# Mutating a minibinder against ferredoxin III, one residue at a time

The starting design is a 94-residue minibinder that lays the face of its β-sheet against a bacterial ferredoxin III. The structures and effects described here are all model predictions, and none has been checked by experiment.

Target sequence: MALITGLTKGGASWTPTFVESVDHEKCIGCGRCFKSCSRKVLGPVEIEDEETDTINMKMDIVNGDACIGCAGCGVACPKKCFTFATMEA

Starting binder: SSYYQVYEADEKQADRIIDKLVDLFEKHDFDVDIFEQENSILLFADDDKGVLNVVFKKKGDSVKVALSADDPEDFANLSYVFKEVEQIIEEILN

In the middle of the sheet, binder F35, L42, F44, N53 and V55 cover a largely nonpolar target patch that includes F34, P44, V45, I55 and M57. On one side, binder F44, V51 and D70 meet the target loop running from C27 to G31, while binder D31 and D46 form salt bridges with K35 on the neighboring target helix.

On the other side, binder K57 and K59 pair with target E46 and E48, and binder K64 rests on target I55. Binder Y4 and Q37 hydrogen-bond to the target backbone at I55 and P44, respectively. Each variant below adds a single mutation to the running best, which at first is this starting design.

## K64D

Replacing binder K64 with aspartate is expected to reduce affinity sharply. The lysine, on strand 5, lies against target I55, whereas the variant has no reliable pose from which to read contacts.

Aspartate lacks lysine's long hydrocarbon stretch, and it brings a negative charge toward an acidic part of the target. Both are plausible reasons for the loss. The starting design remains the running best.

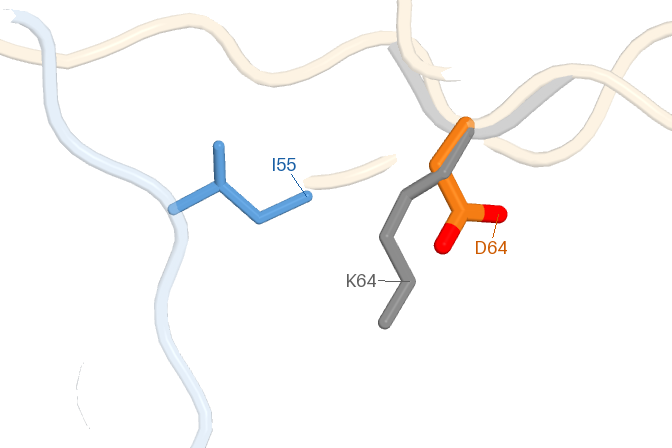
K64D is shown beside target I55, with the variant laid onto the earlier design's pose, the old side chain in gray, the new one in orange and target residues in blue. Dashes in these pictures mark polar contacts in a single prediction; the text counts only contacts that most of the models share.

## F35E

The calculation disfavors F35E. In the starting design, this strand 2 phenylalanine sits against target F34 and P44. With glutamate there, the model cannot place the binder with confidence.

A phenyl ring and a proline offer nothing to compensate a carboxylate for the water it would shed, so the likely problem is a charge where nonpolar packing is needed. F35 stays.

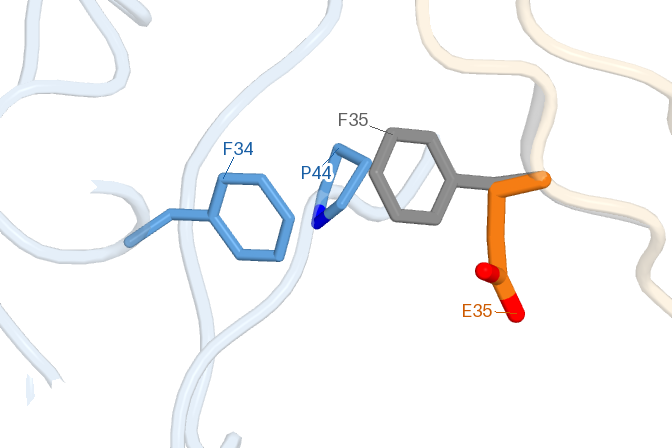
F35E is shown with target F34 and P44, the variant laid onto the earlier design's pose.

## Q37K

Lysine in place of binder Q37 is expected to enhance affinity. The glutamine, also on strand 2, hydrogen-bonds to the backbone of target P44, and the lysine does the same. Nearby, binder K57 gains a salt bridge with target E48.

My reading is that lysine keeps a useful hydrogen-bond donor while adding positive charge near the target's acidic strand. The Q37K variant becomes the running best.

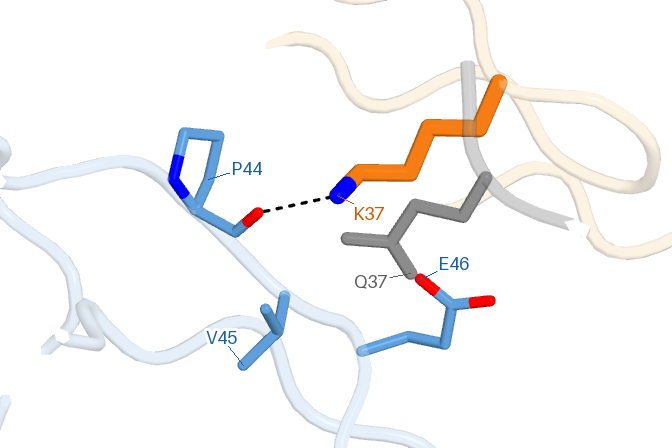
Q37K is shown with target P44, V45 and E46.

## S40A

S40A leaves predicted affinity essentially unchanged. Binder S40, on strand 3, hydrogen-bonds to target E46, which the alanine only grazes. Binder K57 also stops packing against E46.

The hydroxyl therefore seems dispensable, perhaps because an exposed glutamate can hydrogen-bond to water about as well. With nothing gained, the running best keeps its serine.

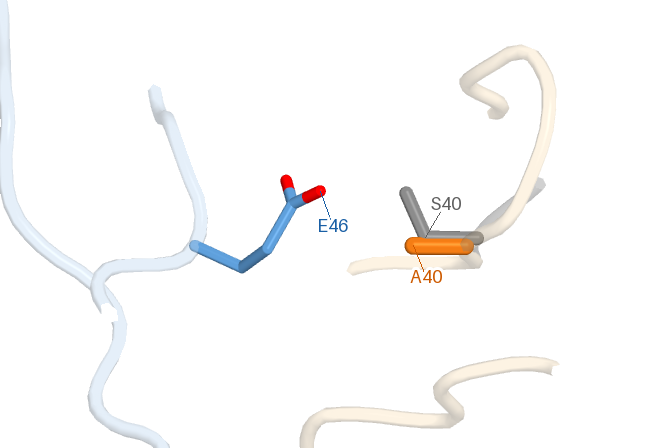
S40A is shown next to target E46.

## A66H

This mutation is disfavored by the calculation. Binder A66, on strand 5, hardly reaches target I55, and histidine is large enough to pack against it. However, binder V55 loses its contact with target M57, and binder K57 and K59 both lose their salt bridges to target E48.

The ring probably makes room for itself by shifting the sheet, giving up more than it adds. A66 is retained.

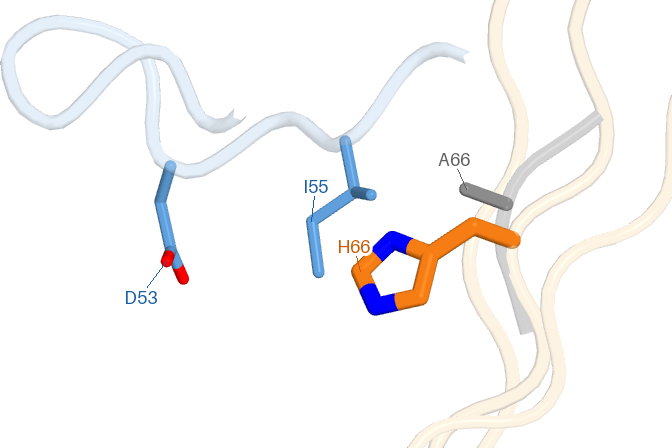
A66H is shown with target D53 and I55.

## K59L

Expect lower affinity when binder K59 becomes leucine. The lysine, on strand 4, forms a salt bridge with target E48, while the leucine finds no lasting contact with the target.

A nonpolar side chain has little to offer a carboxylate, so this looks like the straightforward loss of a useful charge pair. The running best still carries only Q37K.

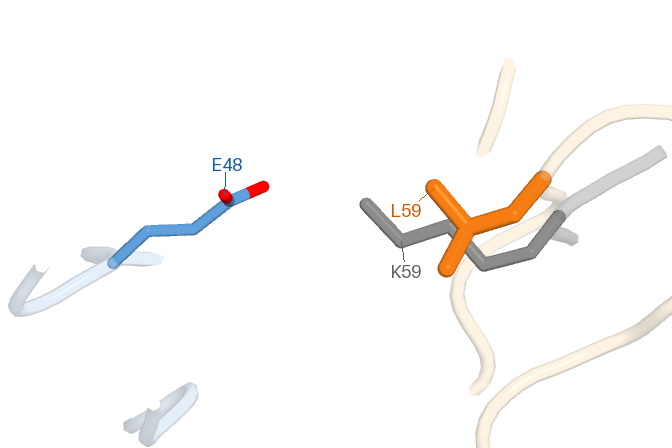
K59L is shown near target E48.

## F44M

The calculation favors methionine over phenylalanine at binder position 44. In the running best, this strand 3 ring packs against target C30, G31, K35 and M59. Methionine keeps only the contact with G31.

The contacts alone do not explain the gain. One possibility is that the phenyl ring is a little too bulky for the space beside the target loop, and a slimmer side chain lets the surfaces settle. F44M joins Q37K in the running best.

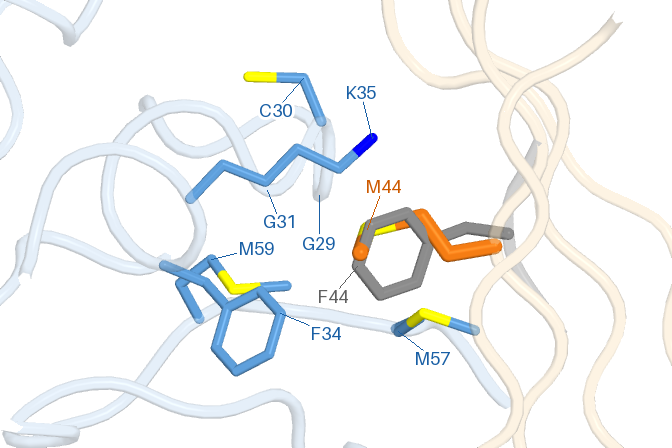
F44M is shown among target G29, C30, G31, F34, K35, M57 and M59.

## K64R

Arginine at binder position 64 makes no appreciable difference to predicted affinity. In the current model, K64 forms a salt bridge with target D53 as well as lying against I55, and arginine reproduces both interactions.

Together with the aspartate result, this suggests that the position needs a long, positively charged side chain, with either head group acceptable. The lysine is kept.

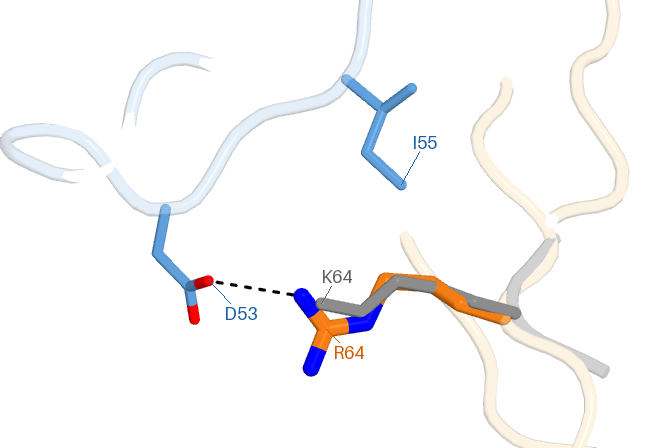
K64R is shown with target D53 and I55.

## S40Y

S40Y is strongly disfavored by the calculation. The serine's hydrogen bond to target E46 gives way to tyrosine packing on target M57. Binder D31 gains packing on target K35, and binder M44 on target C30. Meanwhile, binder K37 loses its bond to the P44 backbone, binder L42 comes off target V45, and binder N53 comes off target M57.

Since alanine is tolerated here, the missing serine hydrogen bond is unlikely to be the cause. The bulky ring more probably disturbs the fit across the center of the sheet. The mutation is not carried forward.

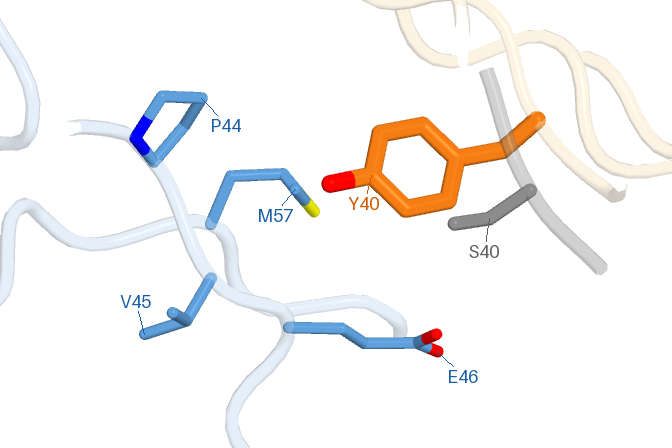
S40Y is shown with target P44, V45, E46 and M57.

## E11P

The calculation is indifferent to E11P. Position 11 belongs to the binder's first helix, and neither glutamate nor proline makes a persistent contact with the target.

Proline often disrupts helices, though it can be accommodated near their start, which may apply here. The running best is unchanged.

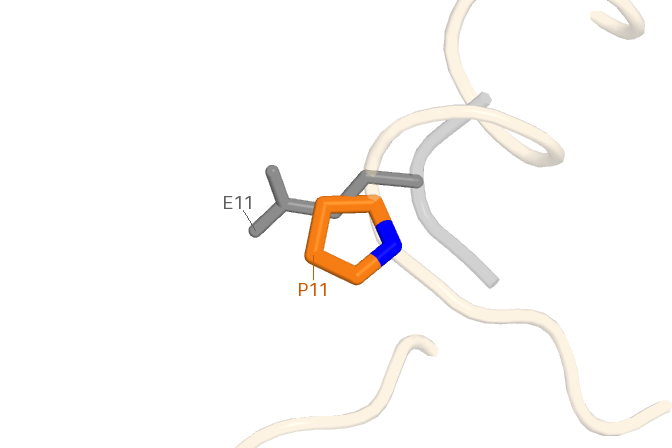
E11P is shown with no target residue close enough to be drawn.

## V54I

With isoleucine replacing binder V54, predicted affinity stays about level. Both residues make only glancing contact with target M57, although the neighboring binder V55 picks up packing on target E46.

Side chains alternate faces along a strand, so with N53 and V55 facing the target, position 54 probably points mostly into the binder. One β-branched residue serves as well as the other, and valine stays.

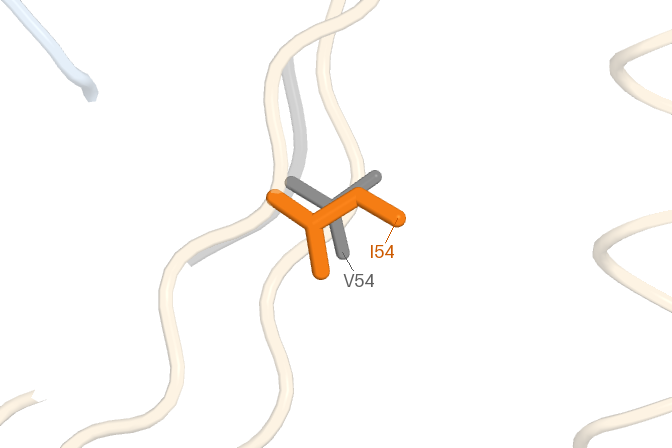
V54I is shown with no target residue near enough to appear.

## K37M

Changing binder K37 to methionine is expected to reduce affinity. The lysine's hydrogen bond to the backbone of target P44 disappears, and the methionine merely brushes P44 and E46. New packing between binder M44 and target M57 does not make up for it.

Methionine has similar reach but no donor and no charge. The order at this position, lysine ahead of both glutamine and methionine, suggests that a positively charged donor suits it best. K37 remains.

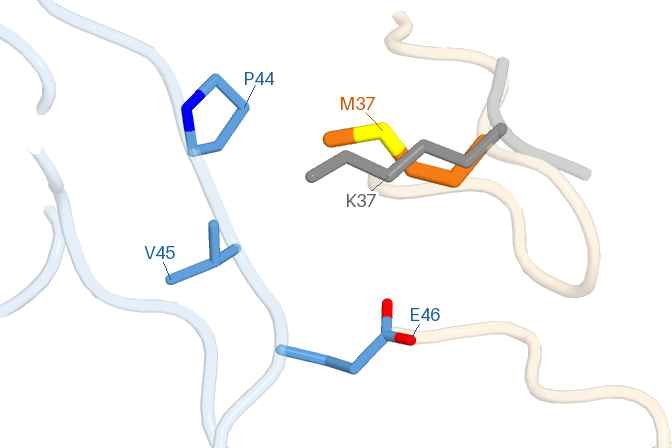
K37M is shown with target P44, V45 and E46.

## K64E

A large drop in affinity is predicted for K64E. Binder K64 pairs with target D53 and packs on I55, while glutamate holds on to neither. The losses spread to strand 4, where binder V55 leaves target I55 and binder K57 and K59 lose their salt bridges with target E48.

Both acids fare badly at position 64 and both bases work, which points to charge as the main factor. Repulsion from target D53 may push this whole edge of the sheet away. The running best keeps K64.

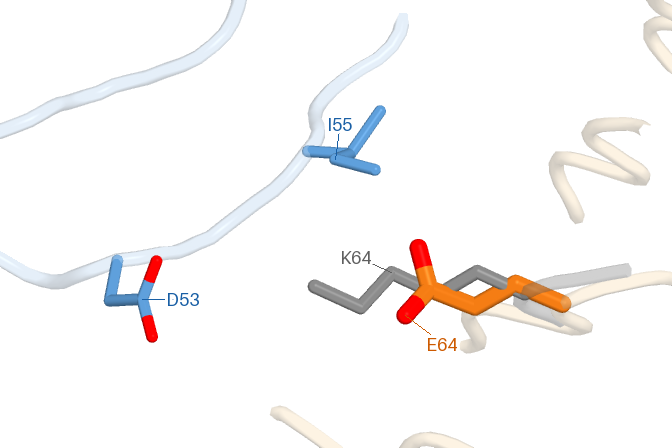
K64E is shown with target D53 and I55.

## M44H

Histidine at binder position 44 is favored by the calculation. Where methionine packs only on target G31, histidine hydrogen-bonds to the backbone of G29 and C30 and packs against C30, F34 and M57. Binder D33 gains contact with target F34, while binder D71 gives up a salt bridge with target K79.

Glycine-rich loops leave backbone groups accessible, and a compact polar ring can bond to them while still packing against nonpolar neighbors. That would explain why histidine outdoes methionine, which in turn outdoes the bulkier phenylalanine. H44 enters the running best alongside K37.

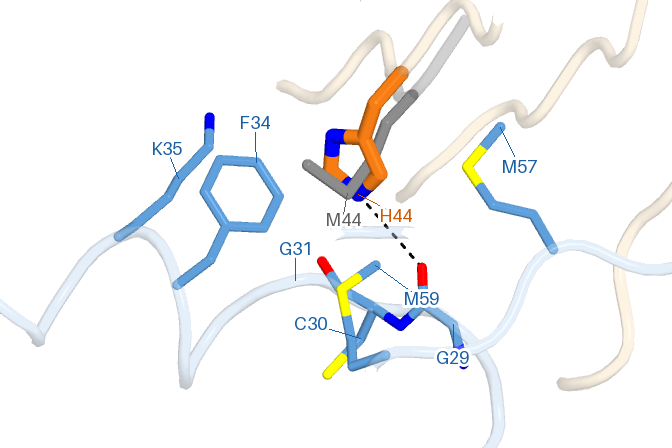
M44H is shown among target G29, C30, G31, F34, K35, M57 and M59.

## S1N

S1N comes out neutral in the calculation. The binder's N-terminal serine only just reaches target N56, and asparagine forms a hydrogen bond with it. Elsewhere, binder L42 loses its packing on target M57.

A bond from a probably mobile chain end may be worth little, or the lost packing may cancel it. The serine is retained.

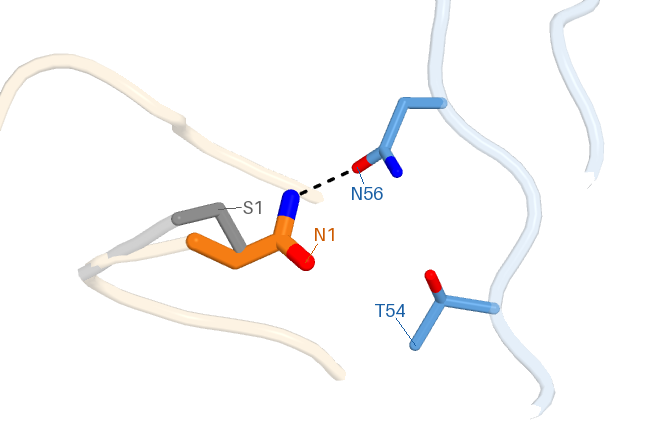
S1N is shown with target T54 and N56.

## A66H again

Made on the current running best, A66H is expected to reduce affinity substantially. Alanine again barely meets target I55, whereas histidine packs on T54 and I55 and hydrogen-bonds to the I55 backbone. Binder Y4, V6 and L42 gain packing on target T52, T54 and E46, respectively. But Y4 loses its own bond to the I55 backbone, and binder D33 and H44 both come away from target F34.

The histidine appears to take over Y4's backbone partner and tilt the binder away from the target helix. In both backgrounds, extra contact at position 66 comes with losses elsewhere, so the alanine stays.

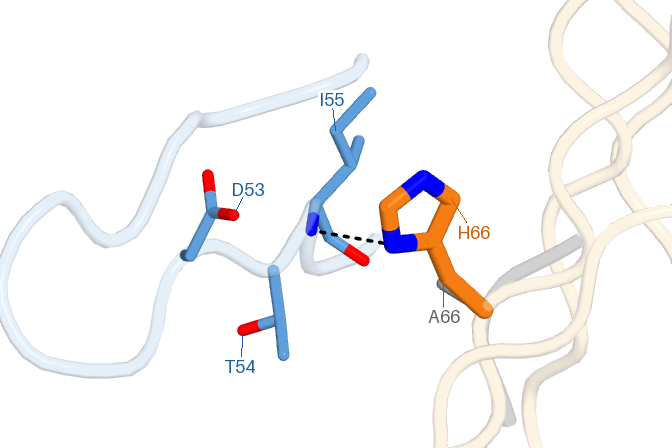
A66H is shown with target D53, T54 and I55.

## The resulting design

The best design overall differs from the start by Q37K and F44H, the latter reached by way of methionine. The calculation favors it over the starting design by a wide margin and models its interface with confidence.

Final binder: SSYYQVYEADEKQADRIIDKLVDLFEKHDFDVDIFEKENSILLHADDDKGVLNVVFKKKGDSVKVALSADDPEDFANLSYVFKEVEQIIEEILN

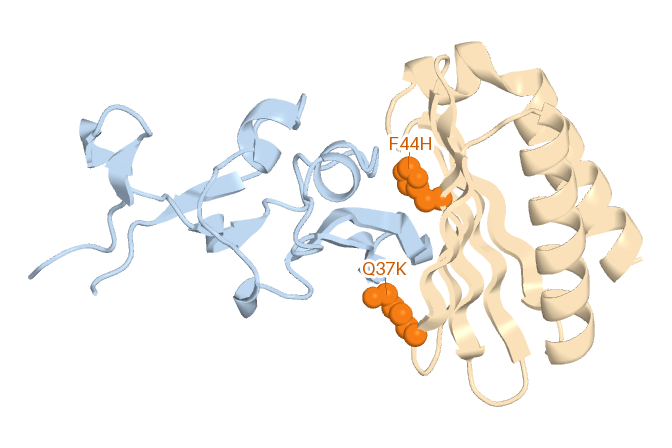
The whole final complex is shown with the target in pale blue, the binder in pale orange and the side chains that differ from the start as orange spheres.

## What this target wants from a binder

The predictions favor a sheet with a nonpolar center. Binder F35 covers target F34 and P44, and glutamate is a poor substitute for it. Binder L42 and V55 extend the packing across target V45, I55 and M57, though neither is mutated here. At binder position 44, histidine is the preferred residue of those tried, apparently because it both packs and bonds to the target's loop backbone.

Along the target's acidic edge, the predictions favor long, positive side chains: lysine at binder 37 for the P44 backbone, lysine at 59 for E48, and lysine or arginine at 64 for D53 and I55. Binder K57 adds a salt bridge to target E46. On the opposite side, binder D31, D33 and D46 pair with target K35, and binder D70 with target K58. These pairs, like Y4's bond to the target I55 backbone, are modelled but not probed by mutation.

The changes to avoid, according to the calculation, are an acid at binder 64 or 35, a nonpolar replacement at 37 or 59, and a bulky ring at 40 or 66. Those last two positions seem to need small residues, because the contacts a ring makes there come at the expense of the surrounding interface.